# Fitting a nanobody to ribosomal protein uL29c

How can a binder hold a surface that mixes greasy side chains, charged groups and exposed backbone? Nonpolar patches need covering, while polar groups need partners to replace the water they lose. That is the problem posed by the large ribosomal subunit protein uL29c from Nemaliophycidae, where the site spans helices and an N-terminal loop. Every structure and binding effect described here is predicted by computer, and none has been measured.

Target sequence, possibly a single domain: MKILSSSTIRTLDSKQIQVEIVNLKKILFDFRLKQATRQSIKPHLIQMYKRQLARVMTIEHQQNIGKNLST

Starting nanobody: QVQLVESGGGSVQAGGSLRLSCAASGSISSIRTMAWFRQAPGKGREGVAVIDINGNYVDAVKGRFTISQDNAKNTLYLQMNSLKPEDTAMYYCAAAGLLFAPGSGYSDENFLYWGQGTQVTVSS

Residues are numbered sequentially along each chain, with no antibody numbering scheme. At the start, the nanobody's CDR1 loop meets the helix carrying target Glu20 and Ile27. Its CDR3 loop runs along the target's N-terminus and reaches Met48 and Tyr49. All mutations are in the nanobody, and each mutant is made from and compared with the reference, the best design so far.

## 1. Positions 96 and 107

What happens on changing alanine 96 to isoleucine and serine 107 to leucine in CDR3? Computed binding goes down. Ala96 only grazes target Tyr49, and Ser107 has no lasting contact. The mutant cannot be placed reliably, so crowding by the larger side chains is only a guess.

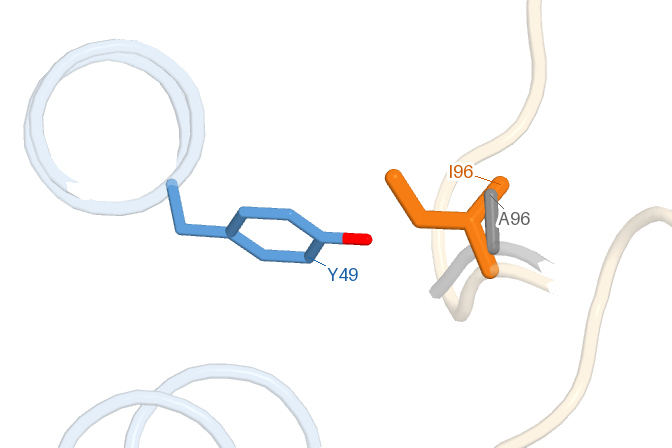
Alanine 96 to isoleucine, overlaid on the earlier pose near target Tyr49, with the old side chain gray, the new one orange and the target's residues blue. The close-ups each come from a single predicted structure, whose polar contacts are dashed; the description keeps to bonds found in a majority of the models.

## 2. Positions 101, 105, 106 and 110

How does CDR3 respond to changing alanine 101 to glutamate, glycine 105 to serine, tyrosine 106 to phenylalanine and asparagine 110 to aspartate? Computed binding goes up, and this mutant becomes the reference.

Glu101 keeps alanine's backbone hydrogen bond to target Lys2, packs against Leu4, and adds hydrogen bonds to Ser5 and Thr8. A carboxylate suits these hydroxyl and backbone donors. Phe106 gains contact with target Met1, Ser105 brushes it, and Asp110 keeps Met1 but loses Met48. Glutamate is a plausible contributor, though the four mutations share the credit.

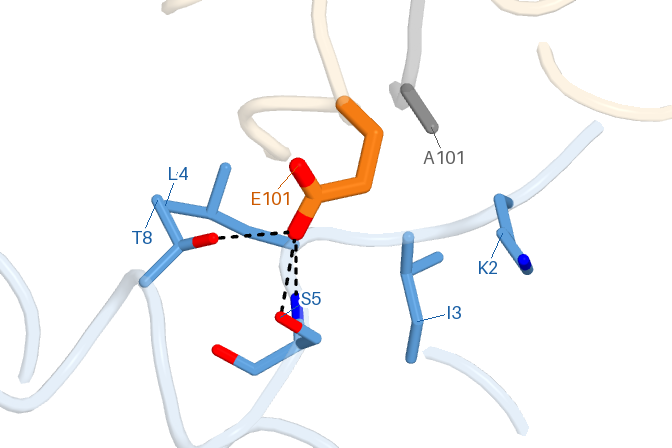
Alanine 101 to glutamate, with target Lys2, Leu4, Ser5 and Thr8.

## 3. Positions 101, 104, 105 and 110

What follows from changing glutamate 101 to serine, serine 104 to aspartate, serine 105 to tyrosine and aspartate 110 to alanine? Computed binding falls sharply. No dependable pose emerges, but serine is probably too short to reproduce glutamate's bonds to target Ser5 and Thr8. The other three mutations all alter neighbors of target Met1.

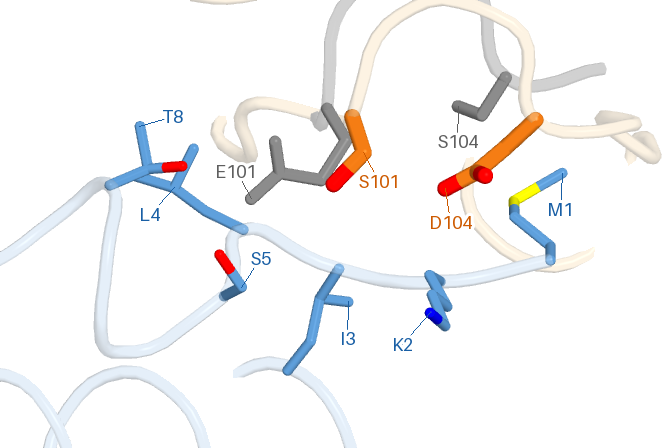
Glutamate 101 to serine and serine 104 to aspartate, beside target Met1 through Ser5 and Thr8.

## 4. Positions 32 and 100

What about arginine 32 to lysine in CDR1, with phenylalanine 100 to glycine in CDR3? Computed binding goes down. Lysine preserves the salt bridge to target Glu20 but loses arginine's packing against Glu20 and Asn23. Glycine gives up the ring's contacts with target Met1, Lys2, Ile3 and Met48. The nanobody shifts, and its Glu101 loses hydrogen bonds to the target backbone.

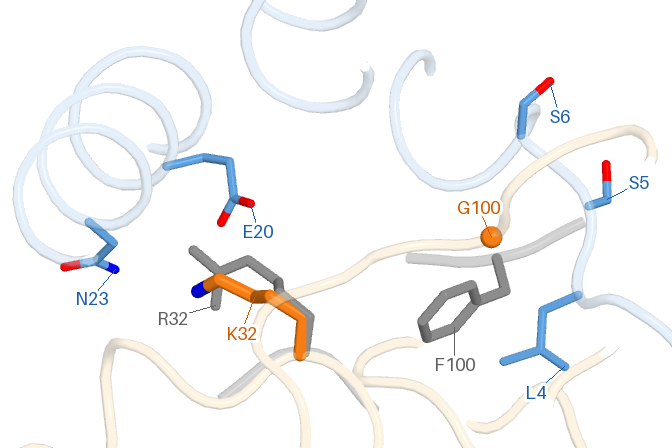
Phenylalanine 100 to glycine and arginine 32 to lysine, with the old binder overlaid on the new pose near target Leu4, Glu20 and Asn23.

## 5. Positions 97, 98, 105 and 112

Where does changing glycine 97 to lysine, leucine 98 to isoleucine, serine 105 to arginine and leucine 112 to asparagine lead? To a steep drop in computed binding. In the reference, Gly97 bonds through its backbone to target Tyr49, Leu98 rests against Met48, Tyr49 and Gln52, and Leu112 covers Phe31. The mutant's placement is uncertain, but added charge and polarity probably suit this largely nonpolar face poorly.

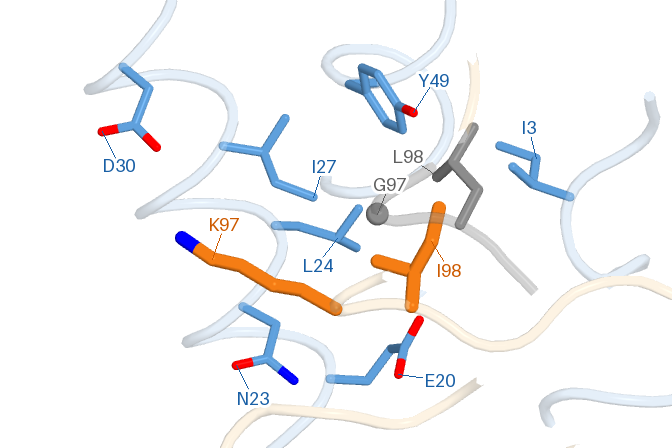
Leucine 98 to isoleucine and glycine 97 to lysine, near target Leu24, Ile27 and Tyr49.

## 6. Positions 100 and 104

How do phenylalanine 100 to histidine and serine 104 to alanine fare? Computed binding declines. Histidine puts a more polar ring where phenylalanine meets target Met1, Ile3 and Met48, which may be unfavorable. Ser104 makes only light contact with Met1 and Lys2. The new contacts cannot be established.

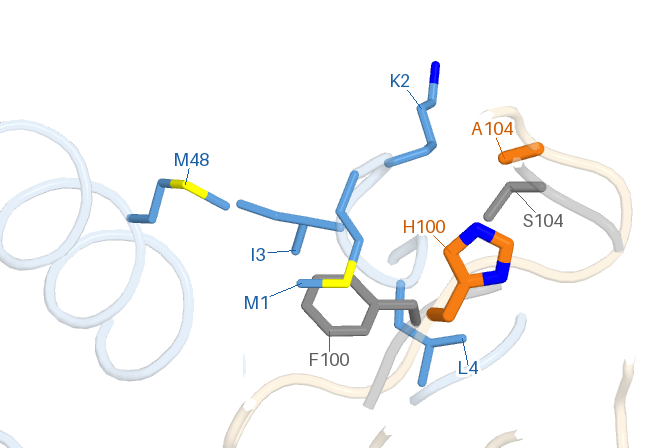
Phenylalanine 100 to histidine and serine 104 to alanine, with target Met1, Lys2, Ile3 and Met48.

## 7. Positions 32 and 99

What is the effect of arginine 32 to isoleucine with leucine 99 to tyrosine? Computed binding goes down a long way, leaving no trustworthy pose. Isoleucine cannot form a salt bridge with target Glu20. Tyrosine's bulk may also disturb the way Leu99 packs against target Leu4 and pairs with its backbone.

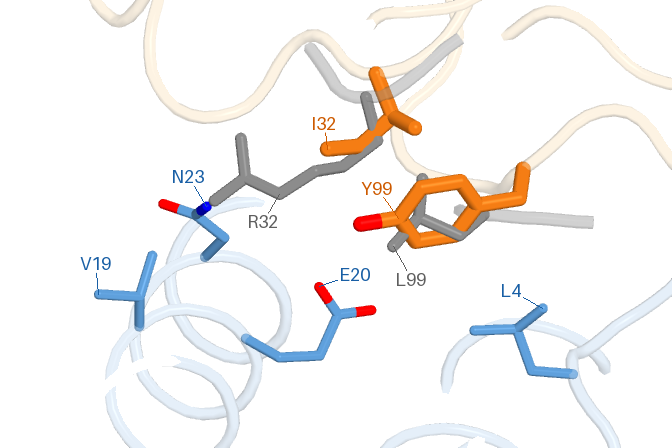
Leucine 99 to tyrosine and arginine 32 to isoleucine, near target Leu4, Glu20 and Asn23.

## 8. Positions 32 and 109

What comes of changing arginine 32 to aspartate and glutamate 109 to glutamine? The loss in computed binding is large. Aspartate replaces the positive partner of target Glu20 with a like charge, so repulsion is a reasonable inference, though the pose is unresolved. Glu109 only skims target Lys42, His44 and Leu45 in the reference.

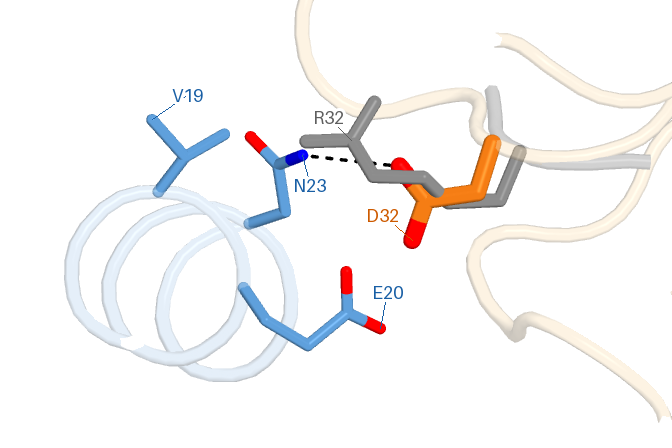
Arginine 32 to aspartate, facing target Val19, Glu20 and Asn23.

## 9. Positions 98 and 105

How does the design take leucine 98 to tryptophan and serine 105 to asparagine? Computed binding drops heavily. Leu98 fits against target Met48, Tyr49 and Gln52, where a rigid double ring may lack room, while Ser105 hardly meets Met1. No reliable structure is available to confirm a clash.

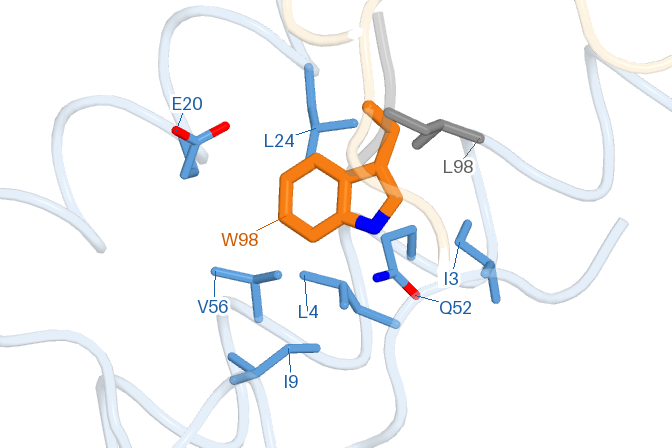
Leucine 98 to tryptophan, among target Ile3, Leu4, Leu24 and Gln52.

## 10. Positions 32, 99, 100 and 101

What if we change arginine 32 to tryptophan, leucine 99 to arginine, phenylalanine 100 to leucine and glutamate 101 to histidine? Computed binding ends up far lower, with no settled pose. The mutant removes the charge paired with target Glu20, puts a charge beside Leu4, and replaces both the ring on Met1 and the carboxylate that bonds to Ser5 and Thr8. No single mutation can be blamed.

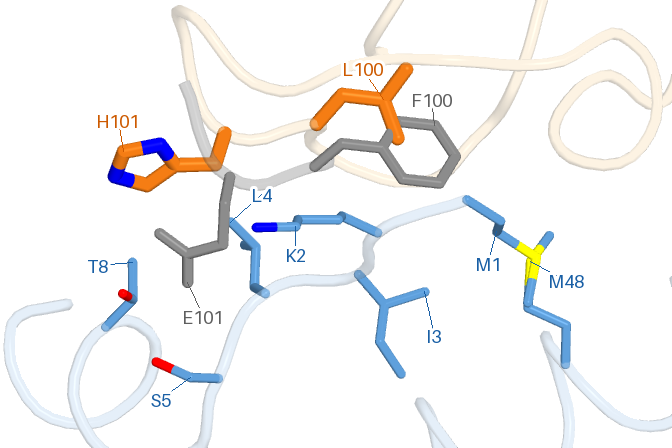
Glutamate 101 to histidine and phenylalanine 100 to leucine, near target Met1, Ser5, Thr8 and Met48.

## 11. Positions 32 and 112

What does arginine 32 to lysine do alongside leucine 112 to phenylalanine? Computed binding goes down. Lysine again keeps the salt bridge to target Glu20 without arginine's packing. Phe112 reaches beyond target Phe31 to Asp30, Lys34 and Ile41, but the pose moves and the nanobody's Leu99 loses its backbone bond to target Leu4. Wider contact in one place may cost alignment elsewhere.

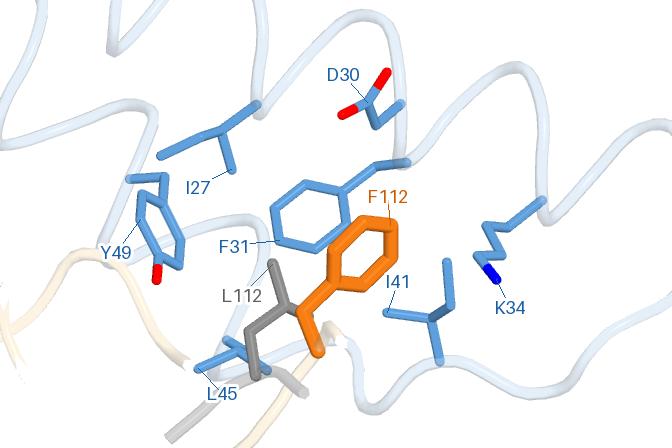
Leucine 112 to phenylalanine, with target Asp30, Phe31, Lys34 and Ile41.

## 12. Positions 98, 101, 105 and 110

What results from leucine 98 to tyrosine, glutamate 101 to proline, serine 105 to aspartate and aspartate 110 to lysine? Computed binding sinks markedly, and the arrangement is left in doubt. Proline has neither a backbone NH to offer target Lys2 nor a carboxylate for Ser5 and Thr8. Tyrosine may crowd target Met48 and Tyr49, and the other two mutations change the charges around Met1.

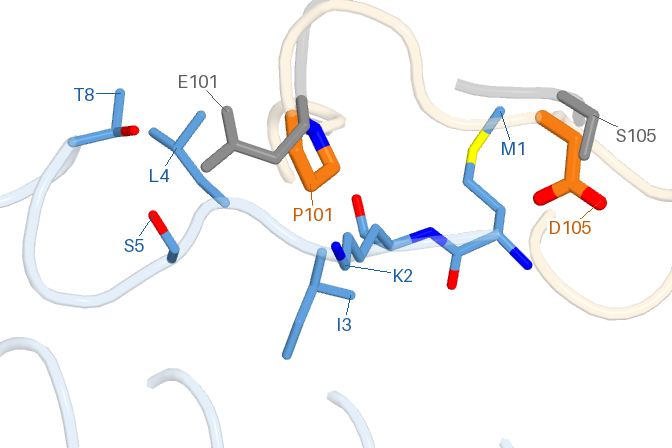
Glutamate 101 to proline and serine 105 to aspartate, overlaid on the earlier pose beside target Met1 through Ser5 and Thr8.

## 13. Positions 53 and 54

How does CDR2 respond to changing isoleucine 53 to lysine and asparagine 54 to tyrosine? Computed binding goes up, making this the reference.

Neither original residue holds a steady contact, and nor does Lys53. Tyr54, however, packs against target Leu12, Gln16 and Glu20 and hydrogen-bonds to Glu20. Its ring and hydroxyl suit a patch that is part greasy and part acidic, making it the likelier contributor. Meanwhile, the nanobody's Leu99 gains contacts with target Glu20 and Gln52, and its Phe100 now packs only against Met1.

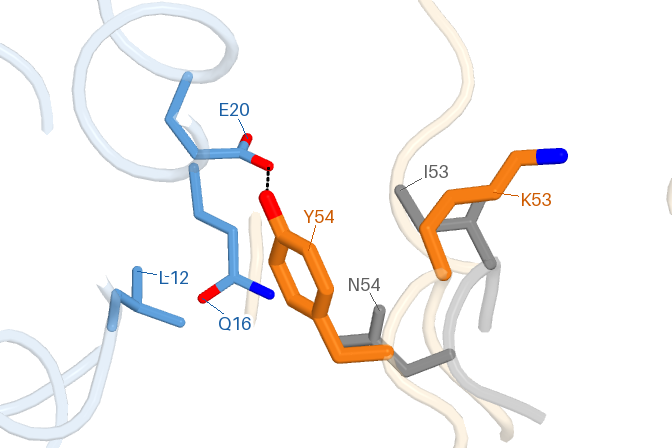
Asparagine 54 to tyrosine and isoleucine 53 to lysine, with target Leu12, Gln16 and Glu20.

## 14. Positions 98, 99, 100 and 104

What happens with leucine 98 to valine, leucine 99 to tyrosine, phenylalanine 100 to valine and serine 104 to aspartate? Computed binding goes down steeply. The shorter Val98 no longer reaches target Gln52, while Val100 still meets Met1. Tyr99 gains a hydrogen bond to target Glu20 but lacks leucine's backbone bonds to Leu4 and Gln52. Asp104 loses serine's bond to the Lys2 backbone. The new hydrogen bond apparently cannot offset these losses.

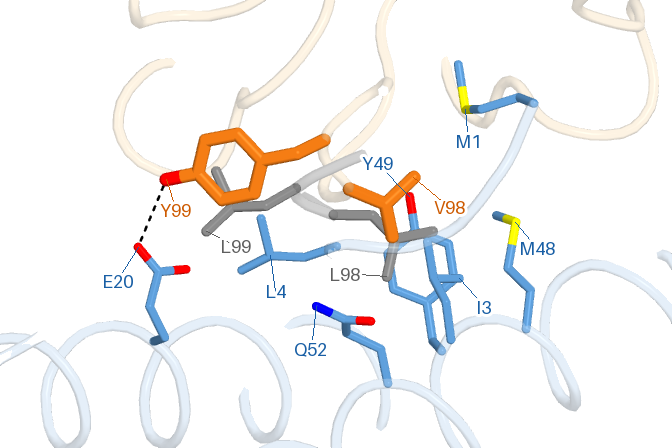
Leucine 99 to tyrosine and leucine 98 to valine, near target Leu4, Glu20, Tyr49 and Gln52.

## 15. Positions 54 and 100

What is the effect of changing tyrosine 54 to phenylalanine and phenylalanine 100 to tyrosine? Computed binding falls a great deal. Without the hydroxyl, Phe54 cannot hydrogen-bond to target Glu20, and it lies against Thr8 and Leu12 instead. Tyr100 trades target Met1 for Ile3, and the nanobody's Glu101 loses its bond to Thr8. Either hydroxyl change could be responsible.

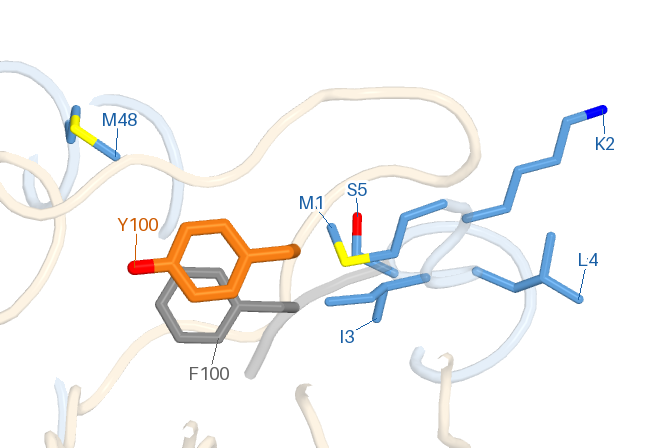
Phenylalanine 100 to tyrosine, beside target Met1, Ile3 and Met48.

## 16. Positions 100 and 107

What about phenylalanine 100 to leucine with serine 107 to valine? Computed binding goes up, and the reference takes both mutations. Leu100 touches target Met1 and Leu4 only lightly, and Val107, like serine, just brushes Met1. The nanobody's Leu98 gains packing on Met1, and its Glu101 on Leu4 and Ser5, although backbone bonds to target Lys2 and Gln52 disappear. These contacts do not clearly explain the gain.

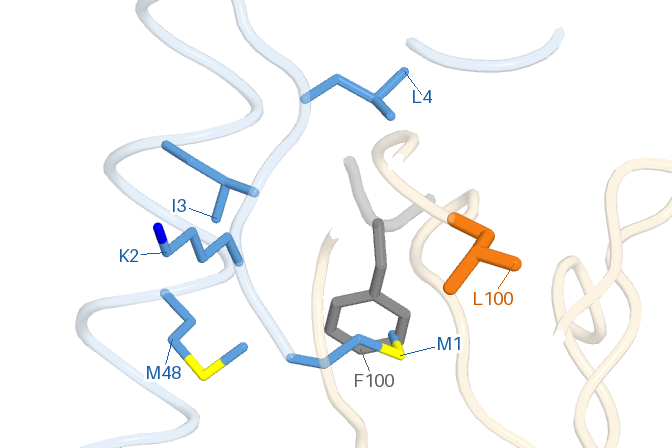
Phenylalanine 100 to leucine, with target Met1 through Leu4 and Met48.

## The resulting design

Mutant 16 is the best overall, carrying the mutations from mutants 2, 13 and 16. Its computed binding is far above the starting design's, and its interface is predicted with moderate confidence.

Final nanobody: QVQLVESGGGSVQAGGSLRLSCAASGSISSIRTMAWFRQAPGKGREGVAVIDKYGNYVDAVKGRFTISQDNAKNTLYLQMNSLKPEDTAMYYCAAAGLLLEPGSSFVDEDFLYWGQGTQVTVSS

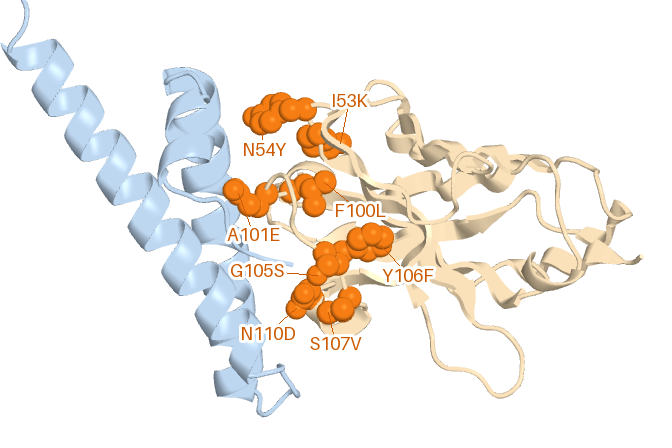
The final complex, with the target pale blue, the nanobody pale orange and side chains that differ from the start shown as orange spheres.

## What this target wants

Because mutations always came in groups, preferences at single positions are inferences. Around target Glu20, the predictions favor nanobody Arg32 for a salt bridge and Tyr54 for a hydrogen bond plus packing on Leu12 and Gln16. Along the target's N-terminus, they favor Leu99 against Leu4, the Glu101 carboxylate at Ser5 and Thr8, and Ser105 and Asp110 bonding to the Met1 backbone. On the face bearing target Phe31, Met48 and Tyr49, they favor a compact Gly97 with leucines at 98 and 112. Position 100 does best with a sizeable nonpolar side chain, phenylalanine or leucine, depending on its neighbors.

The predictions argue against replacing Arg32, especially with a neutral or acidic residue, and against removing the hydroxyl at 54 or the carboxylate at 101. They also disfavor aromatic rings at 98, 99 and 112, and glycine, valine or polar rings at 100.